The nanobody covers a surface of the ribonuclease P protein component from Katanobacteria where strands, loops and parts of helices meet, presenting phenylalanines and prolines alongside several basic side chains. All structures and binding changes described here are computed by a model that predicts and rates each complex, and none is measured.

Target sequence: MLPRQYRLTDDYDYRRVRRLGKIYQTPFFIISFAPSKDPKSIRFGFIVSKKIDKRAVIRNRVTRLMREMVSLSINNIPLGFDFVFIAKARMLNADLSLIKSAFSSFLTSFR

Starting nanobody: QVQLVESGGGSVQPGGSLRLSCVVSGYGYTIFYVGWFRQVPGKGLEWVSGIMVSDGFTYYADSVKGRFTISQDNAKNTVYLQMNSLKPEDTAMYYCAALARDLETGLWKSYWGKGTQVTVSS

Backbone model:
Amino acid sequence: MLPRQYRLTDDYDYRRVRRLGKIYQTPFFIISFAPSKDPKSIRFGFIVSKKIDKRAVIRNRVTRLMREMVSLSINNIPLGFDFVFIAKARMLNADLSLIKSAFSSFLTSFR
Amino acid sequence: QVQLVESGGGSVQPGGSLRLSCVVSGYGYTIFYVGWFRQVPGKGLEWVSGIMVSDGFTYYADSVKGRFTISQDNAKNTVYLQMNSLKPEDTAMYYCAALARDLETGLWKSYWGKGTQVTVSS
Repeated sequence: MLPRQYRLTDDYDYRRVRRLGKIYQTPFFIISFAPSKDPKSIRFGFIVSKKIDKRAVIRNRVTRLMREMVSLSINNIPLGFDFVFIAKARMLNADLSLIKSAFSSFLTSFR
Repeated sequence: QVQLVESGGGSVQPGGSLRLSCVVSGYGYTIFYVGWFRQVPGKGLEWVSGIMVSDGFTYYADSVKGRFTISQDNAKNTVYLQMNSLKPEDTAMYYCAALARDLETGLWKSYWGKGTQVTVSS
């Protein structure tokens, strides 16, 4: 589970990362990421639109899956950035292994 | 380890320009991101601008967008901050910082320069 200290909670911060962020595409989600105002912090936000699925229980499951993906990889992610994940429709049928692989490919792009 | 050395600070009048340099040196690390921060005494650090070293993608704080330009010269291992249309509120100690990954351990670390002073006054 992703601890609350690592969660973006403010609409302003979500909008900032979406406006400023560099974009990385995967089959399951889009990652927008920008430098944090606090160089010692790292925070993650997740967006699952009603266009993906109108049922809140389903959207919440997708959010929890992405949170788990990030939590398992947290030690490999650099401090000083804020990240926003925007789910695509393929998340509805994704499992943790597939999305973790997609996220690992993103982390390798910091090589 | 990684070392960062800033230069190019000084005093200018409002509307003036300065170019800051951040020379990055060291072995055993991959540098992913270099950022500029500034600090007024008694206040916290403020993020100003940054650049992704691998592809040159740039970031700017709203307070400096349109006035400041970040760039890099990889042959010289240097990141520049061109500061135009300077205002008194830009007065601060400016630090560059690098976000680096150790090639042997895979661990992330931040490295900071000692800072260079920028003063904008009549």

Residues are numbered sequentially along each chain, not by an antibody scheme, and belong to the nanobody unless marked as the target's. Initially, CDR1 touches target P35, F81, F110 and R111, CDR2 lies across target G21, K22 and F33 to P35, and CDR3 meets the loop at target N76 to P78. The framework reaches target R19, P35 and P39.

The first mutant, D55V/F57A, changes CDR2, where D55 forms a salt bridge with target K22 and F57 rests against target G21 and K22. It is predicted to impair binding severely, and no reliable pose emerges. Losing both the charge partner and the ring beside the lysine probably destabilizes this edge, although the two effects cannot be separated.

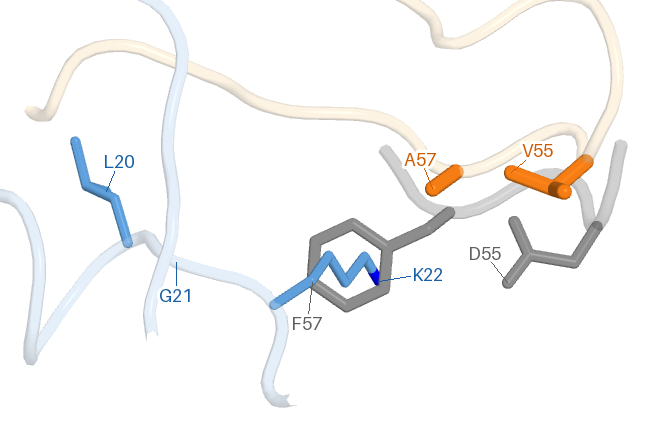
D55V/F57A near target L20, G21 and K22, with old side chains in gray, new ones in orange and target residues in blue. These views use one predicted model apiece and draw its polar contacts as dashes; a bond that most other predictions lack is treated as absent in the text.

A100G/W108F alters CDR3. A100 has no persistent target contact, while W108 hydrogen-bonds to the backbone of target N76 and lies against target I77, P78 and F110. The pair is predicted to improve binding and becomes the best design so far. F108 touches all of these residues without the hydrogen bond, and G100 stays clear of the target. A smaller ring may fit better, or glycine may relax the loop.

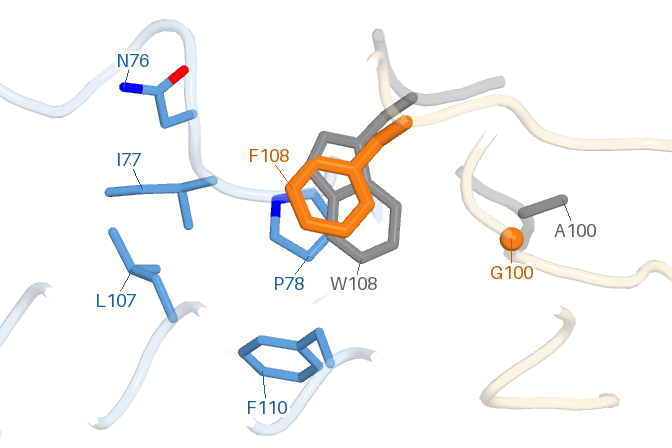
A100G/W108F with target N76, I77, P78 and F110.

Y33W enlarges a CDR1 ring that sits against target P35 and F81. The mutant scores below the best design so far. W33 keeps the same partners, so the contacts do not explain the drop, though the indole may fit this space less comfortably.

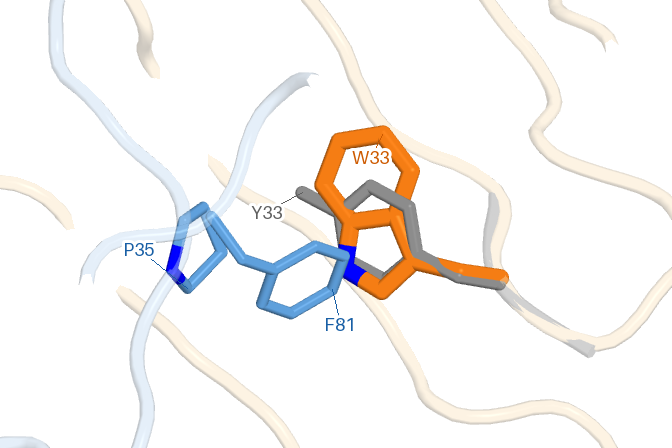
Y33W with target P35 and F81.

D55E adds a methylene to the side chain paired with target K22. By the model, this mutant is far less likely to bind, and it cannot be placed with confidence. Because the charge is preserved, the position appears to depend on the length or geometry of aspartate.

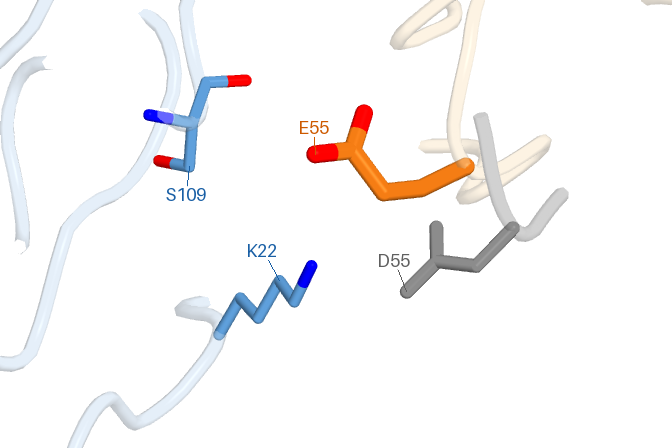
D55E with target K22 and S109.

In M52W/F57A, the CDR2 methionine that contacts target F81 and F110 is replaced along with the ring covering target G21 and K22. Predicted binding is greatly diminished, with no dependable pose. Tryptophan may crowd the target's phenylalanines while alanine leaves the edge uncovered, and either could suffice.

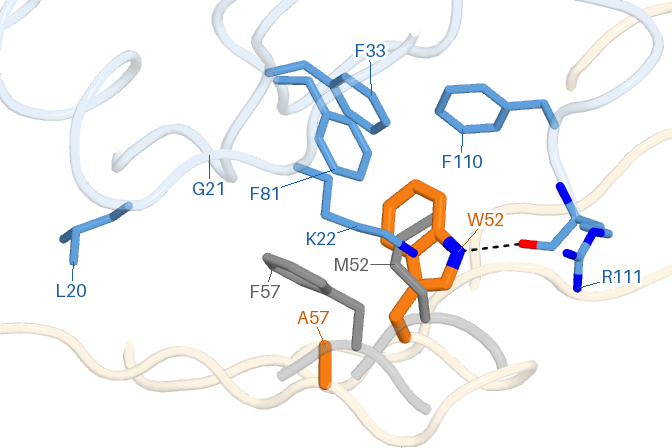
M52W/F57A with target G21, K22, F81 and F110.

Y59W/F108Y changes two aromatic residues. Y59 in CDR2 touches target L20, A34 and P35 and hydrogen-bonds to the backbone of target F33, while F108 lies on target N76 to P78 and F110. The combination is predicted to be neutral and is not kept. W59 extends to target K22 and F81 and adds a backbone hydrogen bond to target L20, and Y108 makes one to target N76. These gains may be offset as M52 loses target F81 and F57 loses target G21.

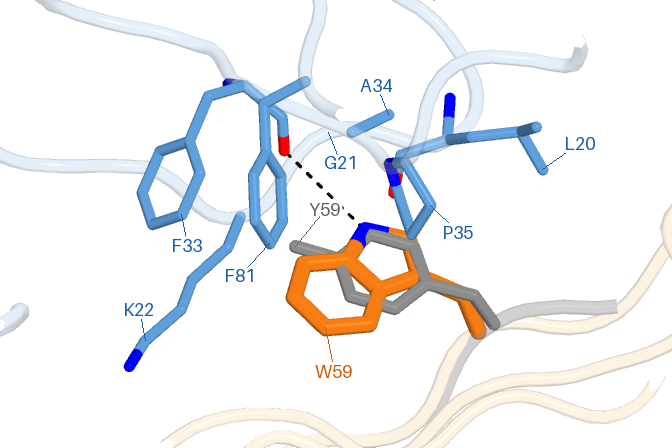
Y59W with target L20, K22, F33, A34, P35 and F81.

F57I/F108W puts a branched side chain in place of the ring on target G21 and K22, and restores tryptophan where F108 meets target N76 to P78 and F110. It scores far below the best design so far and yields no trustworthy pose. Since the starting design accommodates W108, suspicion falls on isoleucine, which lacks a flat face to lay over a glycine.

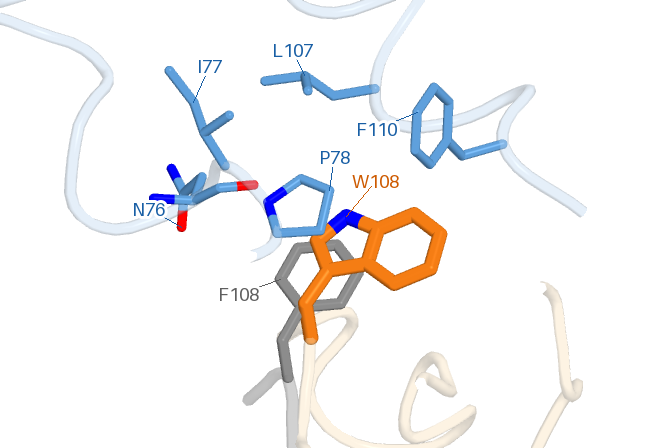
F108W with target N76, I77, P78 and F110.

T30G/S54N replaces a CDR1 threonine resting on target R111 and a CDR2 serine that only grazes target K22. Predicted binding is essentially unchanged, and neither substitution is carried forward. G30 loses the contact, while N54 hydrogen-bonds to the backbone of target R111, so one interaction may simply stand in for another.

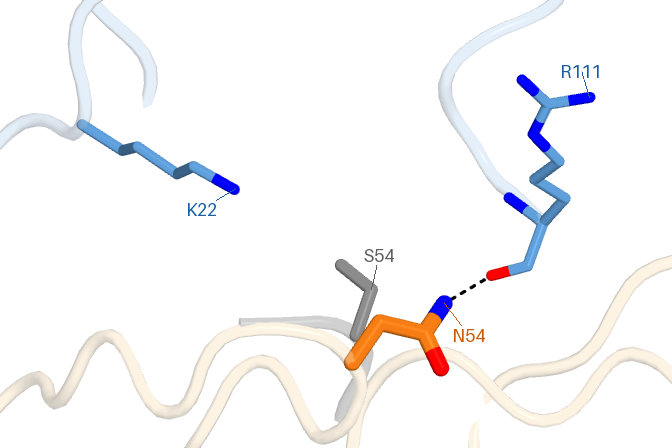
S54N with target K22 and R111.

Y59F/L99S removes the hydroxyl from Y59, which bonds to the target F33 backbone and touches target L20, A34 and P35, and shortens L99, a CDR3 contact of target F81. The mutant is predicted to boost binding and becomes the best design so far. F59 lies against target G21, K22, A34 and P35, and S99 has no lasting contact. F32 now reaches target F81 and M52 reaches target F33, suggesting that the nonpolar side chains settle differently, though neither substitution can be credited alone.

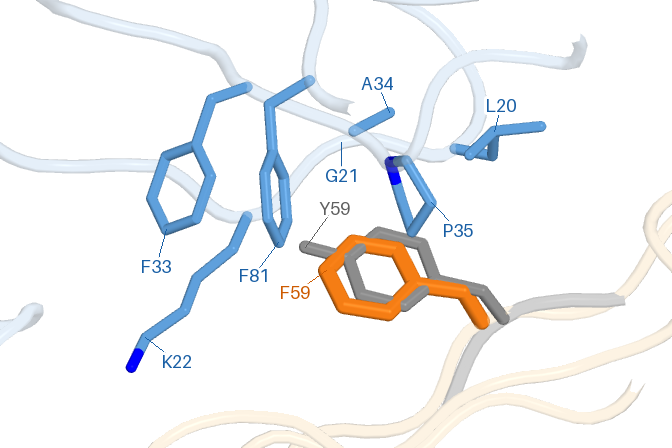
Y59F with target L20, G21, K22, F33, A34 and P35.

F32S/Y33D exchanges adjacent CDR1 rings for small polar residues. F32 contacts target P78, F81 and F110, and Y33 contacts target P35 and F81. The change is predicted to be strongly deleterious, and the model finds no convincing pose. Serine and aspartate probably cannot cover this hydrophobic patch, and burying a carboxylate there would be costly.

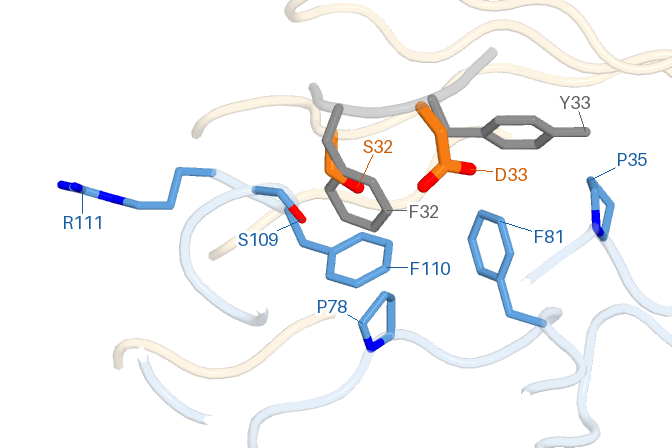
F32S/Y33D with target P35, P78, F81 and F110.

F108L makes the side chain on target N76 to P78 and F110 aliphatic. This mutant is more likely to bind, by the model, and is adopted as the best design so far. L108 keeps the loop contacts but gives up target F110, and F32 loses target F81. Meanwhile, R101 in CDR3 gains hydrogen bonds to target N76 and the target F110 backbone, and T30 gains one to the target R111 backbone. The smaller side chain may let these neighbors approach more closely.

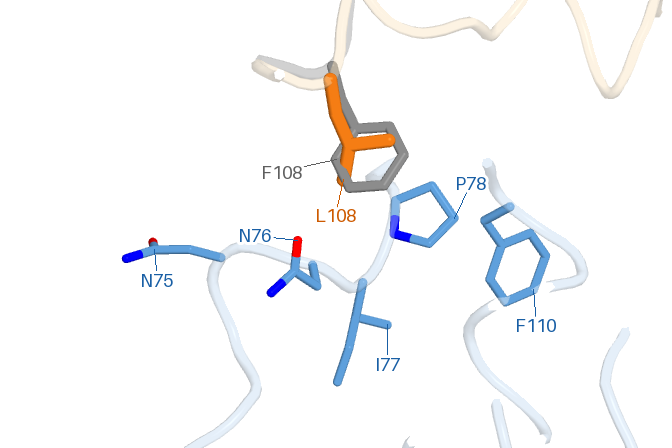
F108L with target N76, I77, P78 and F110.

L108Q places an amide of similar size where leucine touches target N76, I77 and P78. It is predicted to impair binding. Q108 hydrogen-bonds to the backbone of target I77 and L79 and still touches target P78, but the bonds from R101 to target N76 and from T30 to target R111 disappear. The new polar contacts apparently do not repay these losses and the reduced nonpolar contact.

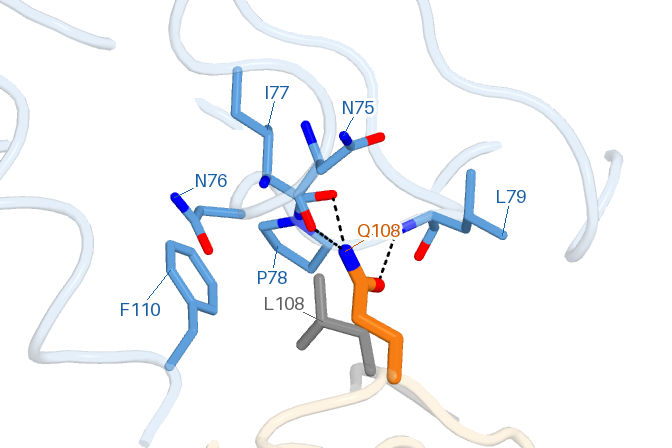
L108Q with target N76, I77, P78 and L79.

M52Q introduces an amide where methionine now lies against target F33 and F110. The model makes this mutant much less likely to bind. Q52 retains target F110 and hydrogen-bonds to target K22 but leaves target F33. Despite new contacts elsewhere, F57 and F59 both lose target G21, and T30 loses its hydrogen bond. A polar group seems poorly suited to the space beside these phenylalanines.

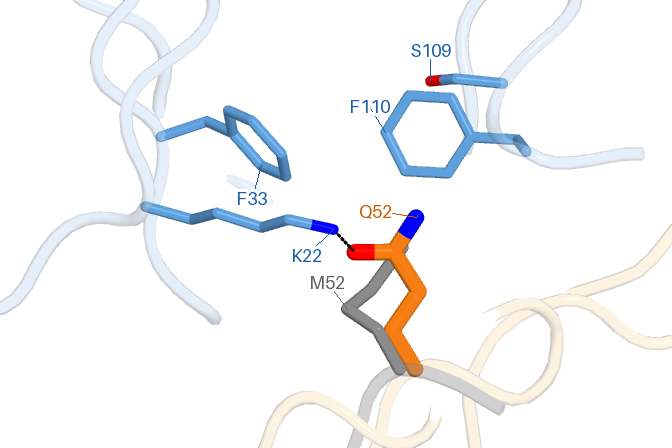
M52Q with target K22, F33 and F110.

F32Y/F59Y adds hydroxyls to F32, on target P78 and F110, and F59, on target G21, K22, A34 and P35. The result scores far below the best design so far. Y32 keeps its partners, and Y59 regains the target F33 backbone bond while leaving target K22. The bonds from T30 to target R111 and from R101 to target F110 are lost. Earlier designs tolerate Y59, so the hydroxyl at 32 may contribute, but the contacts only partly explain so large a drop.

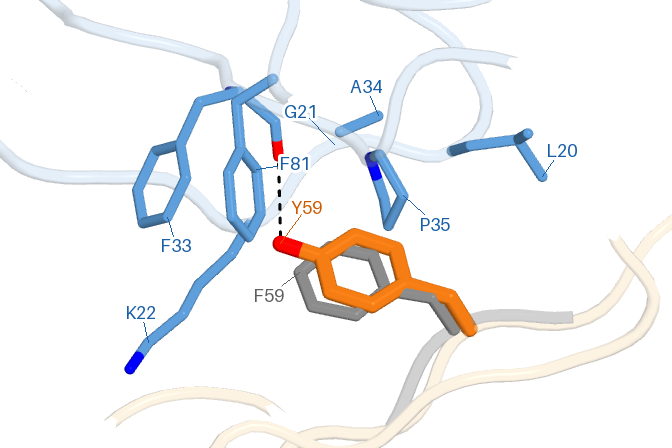
F59Y with target G21, K22, F33, A34 and P35.

F57Y/F59W modifies both rings on target G21 and K22, of which F59 also touches target A34 and P35. The mutant scores about level with the best design so far, which is retained. Y57 hydrogen-bonds to the backbone of target G21 and W59 to that of target L20, while W59 takes up contact with target F33 and M52 loses it. This edge appears to accept other aromatic residues, with no net gain from the added bonds.

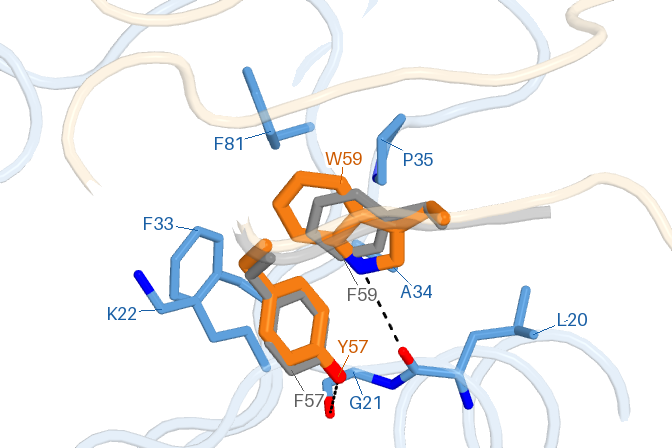
F57Y/F59W with target L20, G21, K22, F33, A34 and P35.

Y33R replaces the ring on target P35 and F81 with a long, positively charged side chain. It is predicted to diminish binding sharply, and no reliable pose remains. Arginine probably matches neither the shape nor the nonpolar character of this site.

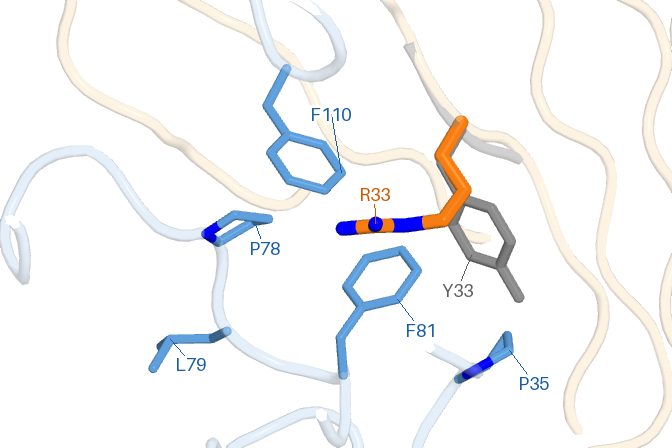
Y33R laid onto the earlier design's pose, with target P35, P78, F81 and F110.

Y33E/F59W puts a negative charge at the same contact with target P35 and F81, and enlarges the ring on target G21, K22, A34 and P35. A large loss of binding is predicted. The nanobody shifts, and neither new residue holds a consistent target contact. W59 appears in two neutral mutants, making glutamate the likelier cause.

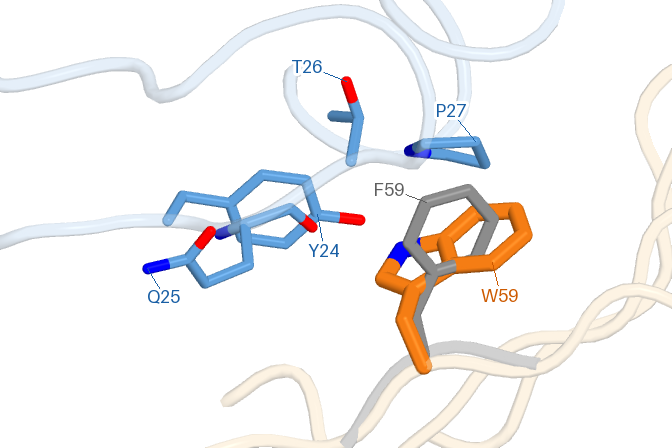
F59W, with the old binder laid onto the new pose, near target Y24, Q25, T26 and P27.

F57W/R101L enlarges the ring on target G21 and K22 and removes the arginine that hydrogen-bonds to target N76 and F110. The pair is predicted to be highly deleterious and leaves the pose uncertain. Leucine cannot reproduce the arginine's side-chain bonds, and tryptophan may be too bulky at 57, but their contributions are unresolved.

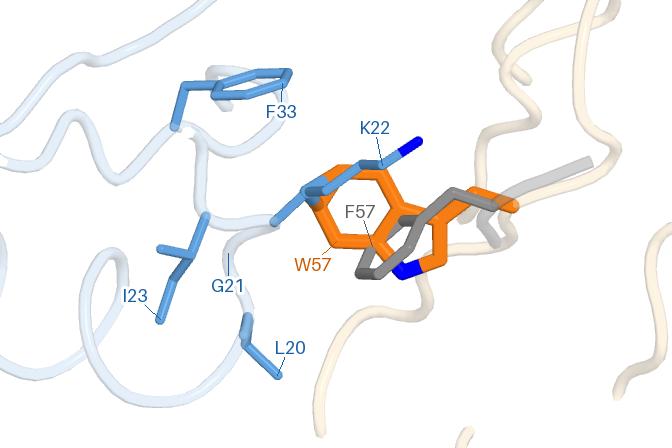
F57W with target L20, G21, K22, I23 and F33.

The best design overall carries Y59F/L99S/A100G/W108L. It scores far above the starting nanobody and has a confidently predicted interface.

Final nanobody: QVQLVESGGGSVQPGGSLRLSCVVSGYGYTIFYVGWFRQVPGKGLEWVSGIMVSDGFTFYADSVKGRFTISQDNAKNTVYLQMNSLKPEDTAMYYCAASGRDLETGLLKSYWGKGTQVTVSS

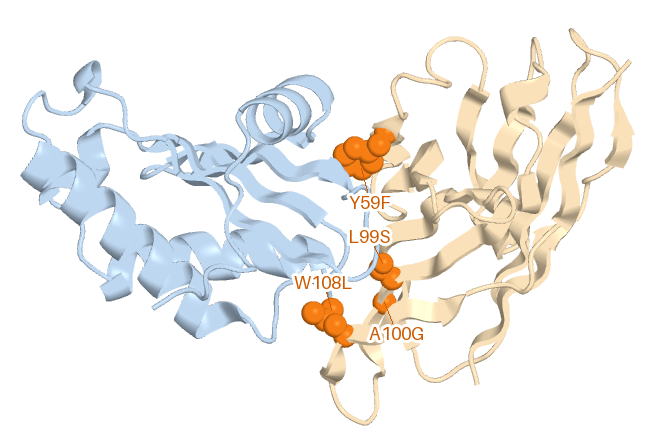
The final complex, with the target in pale blue, the nanobody in pale orange and side chains that differ from the start as orange spheres.

The predictions favor a binder that covers the target's prolines and phenylalanines with closely fitted, largely nonpolar side chains. Tyrosine at 33 suits target P35 and F81, methionine at 52 suits target F33 and F110, and leucine at 108 suits the target N76 to P78 loop. Phenylalanine at 32 covers target P78 and F110, though it is never varied alone. Around target G21 and K22, the model favors aspartate at 55, phenylalanine or tyrosine at 57 and an aromatic residue at 59, with the ring preferences drawn from paired substitutions.

The favored design also has small residues at 99 and 100, and hydrogen bonds from R101 to target N76 and F110 and from T30 to target R111. Its unvaried framework sets W47 on target P35 and K37, sets F37 and W112 on target P39, and pairs D62 with target R19, although K65 brings a like charge nearby. The predictions argue against charge or extra bulk at 33, glutamate at 55, glutamine at 52 or 108 and, less directly, loss of the ring at 57. Added hydrogen bonds are not favored when they come at the expense of nonpolar fit.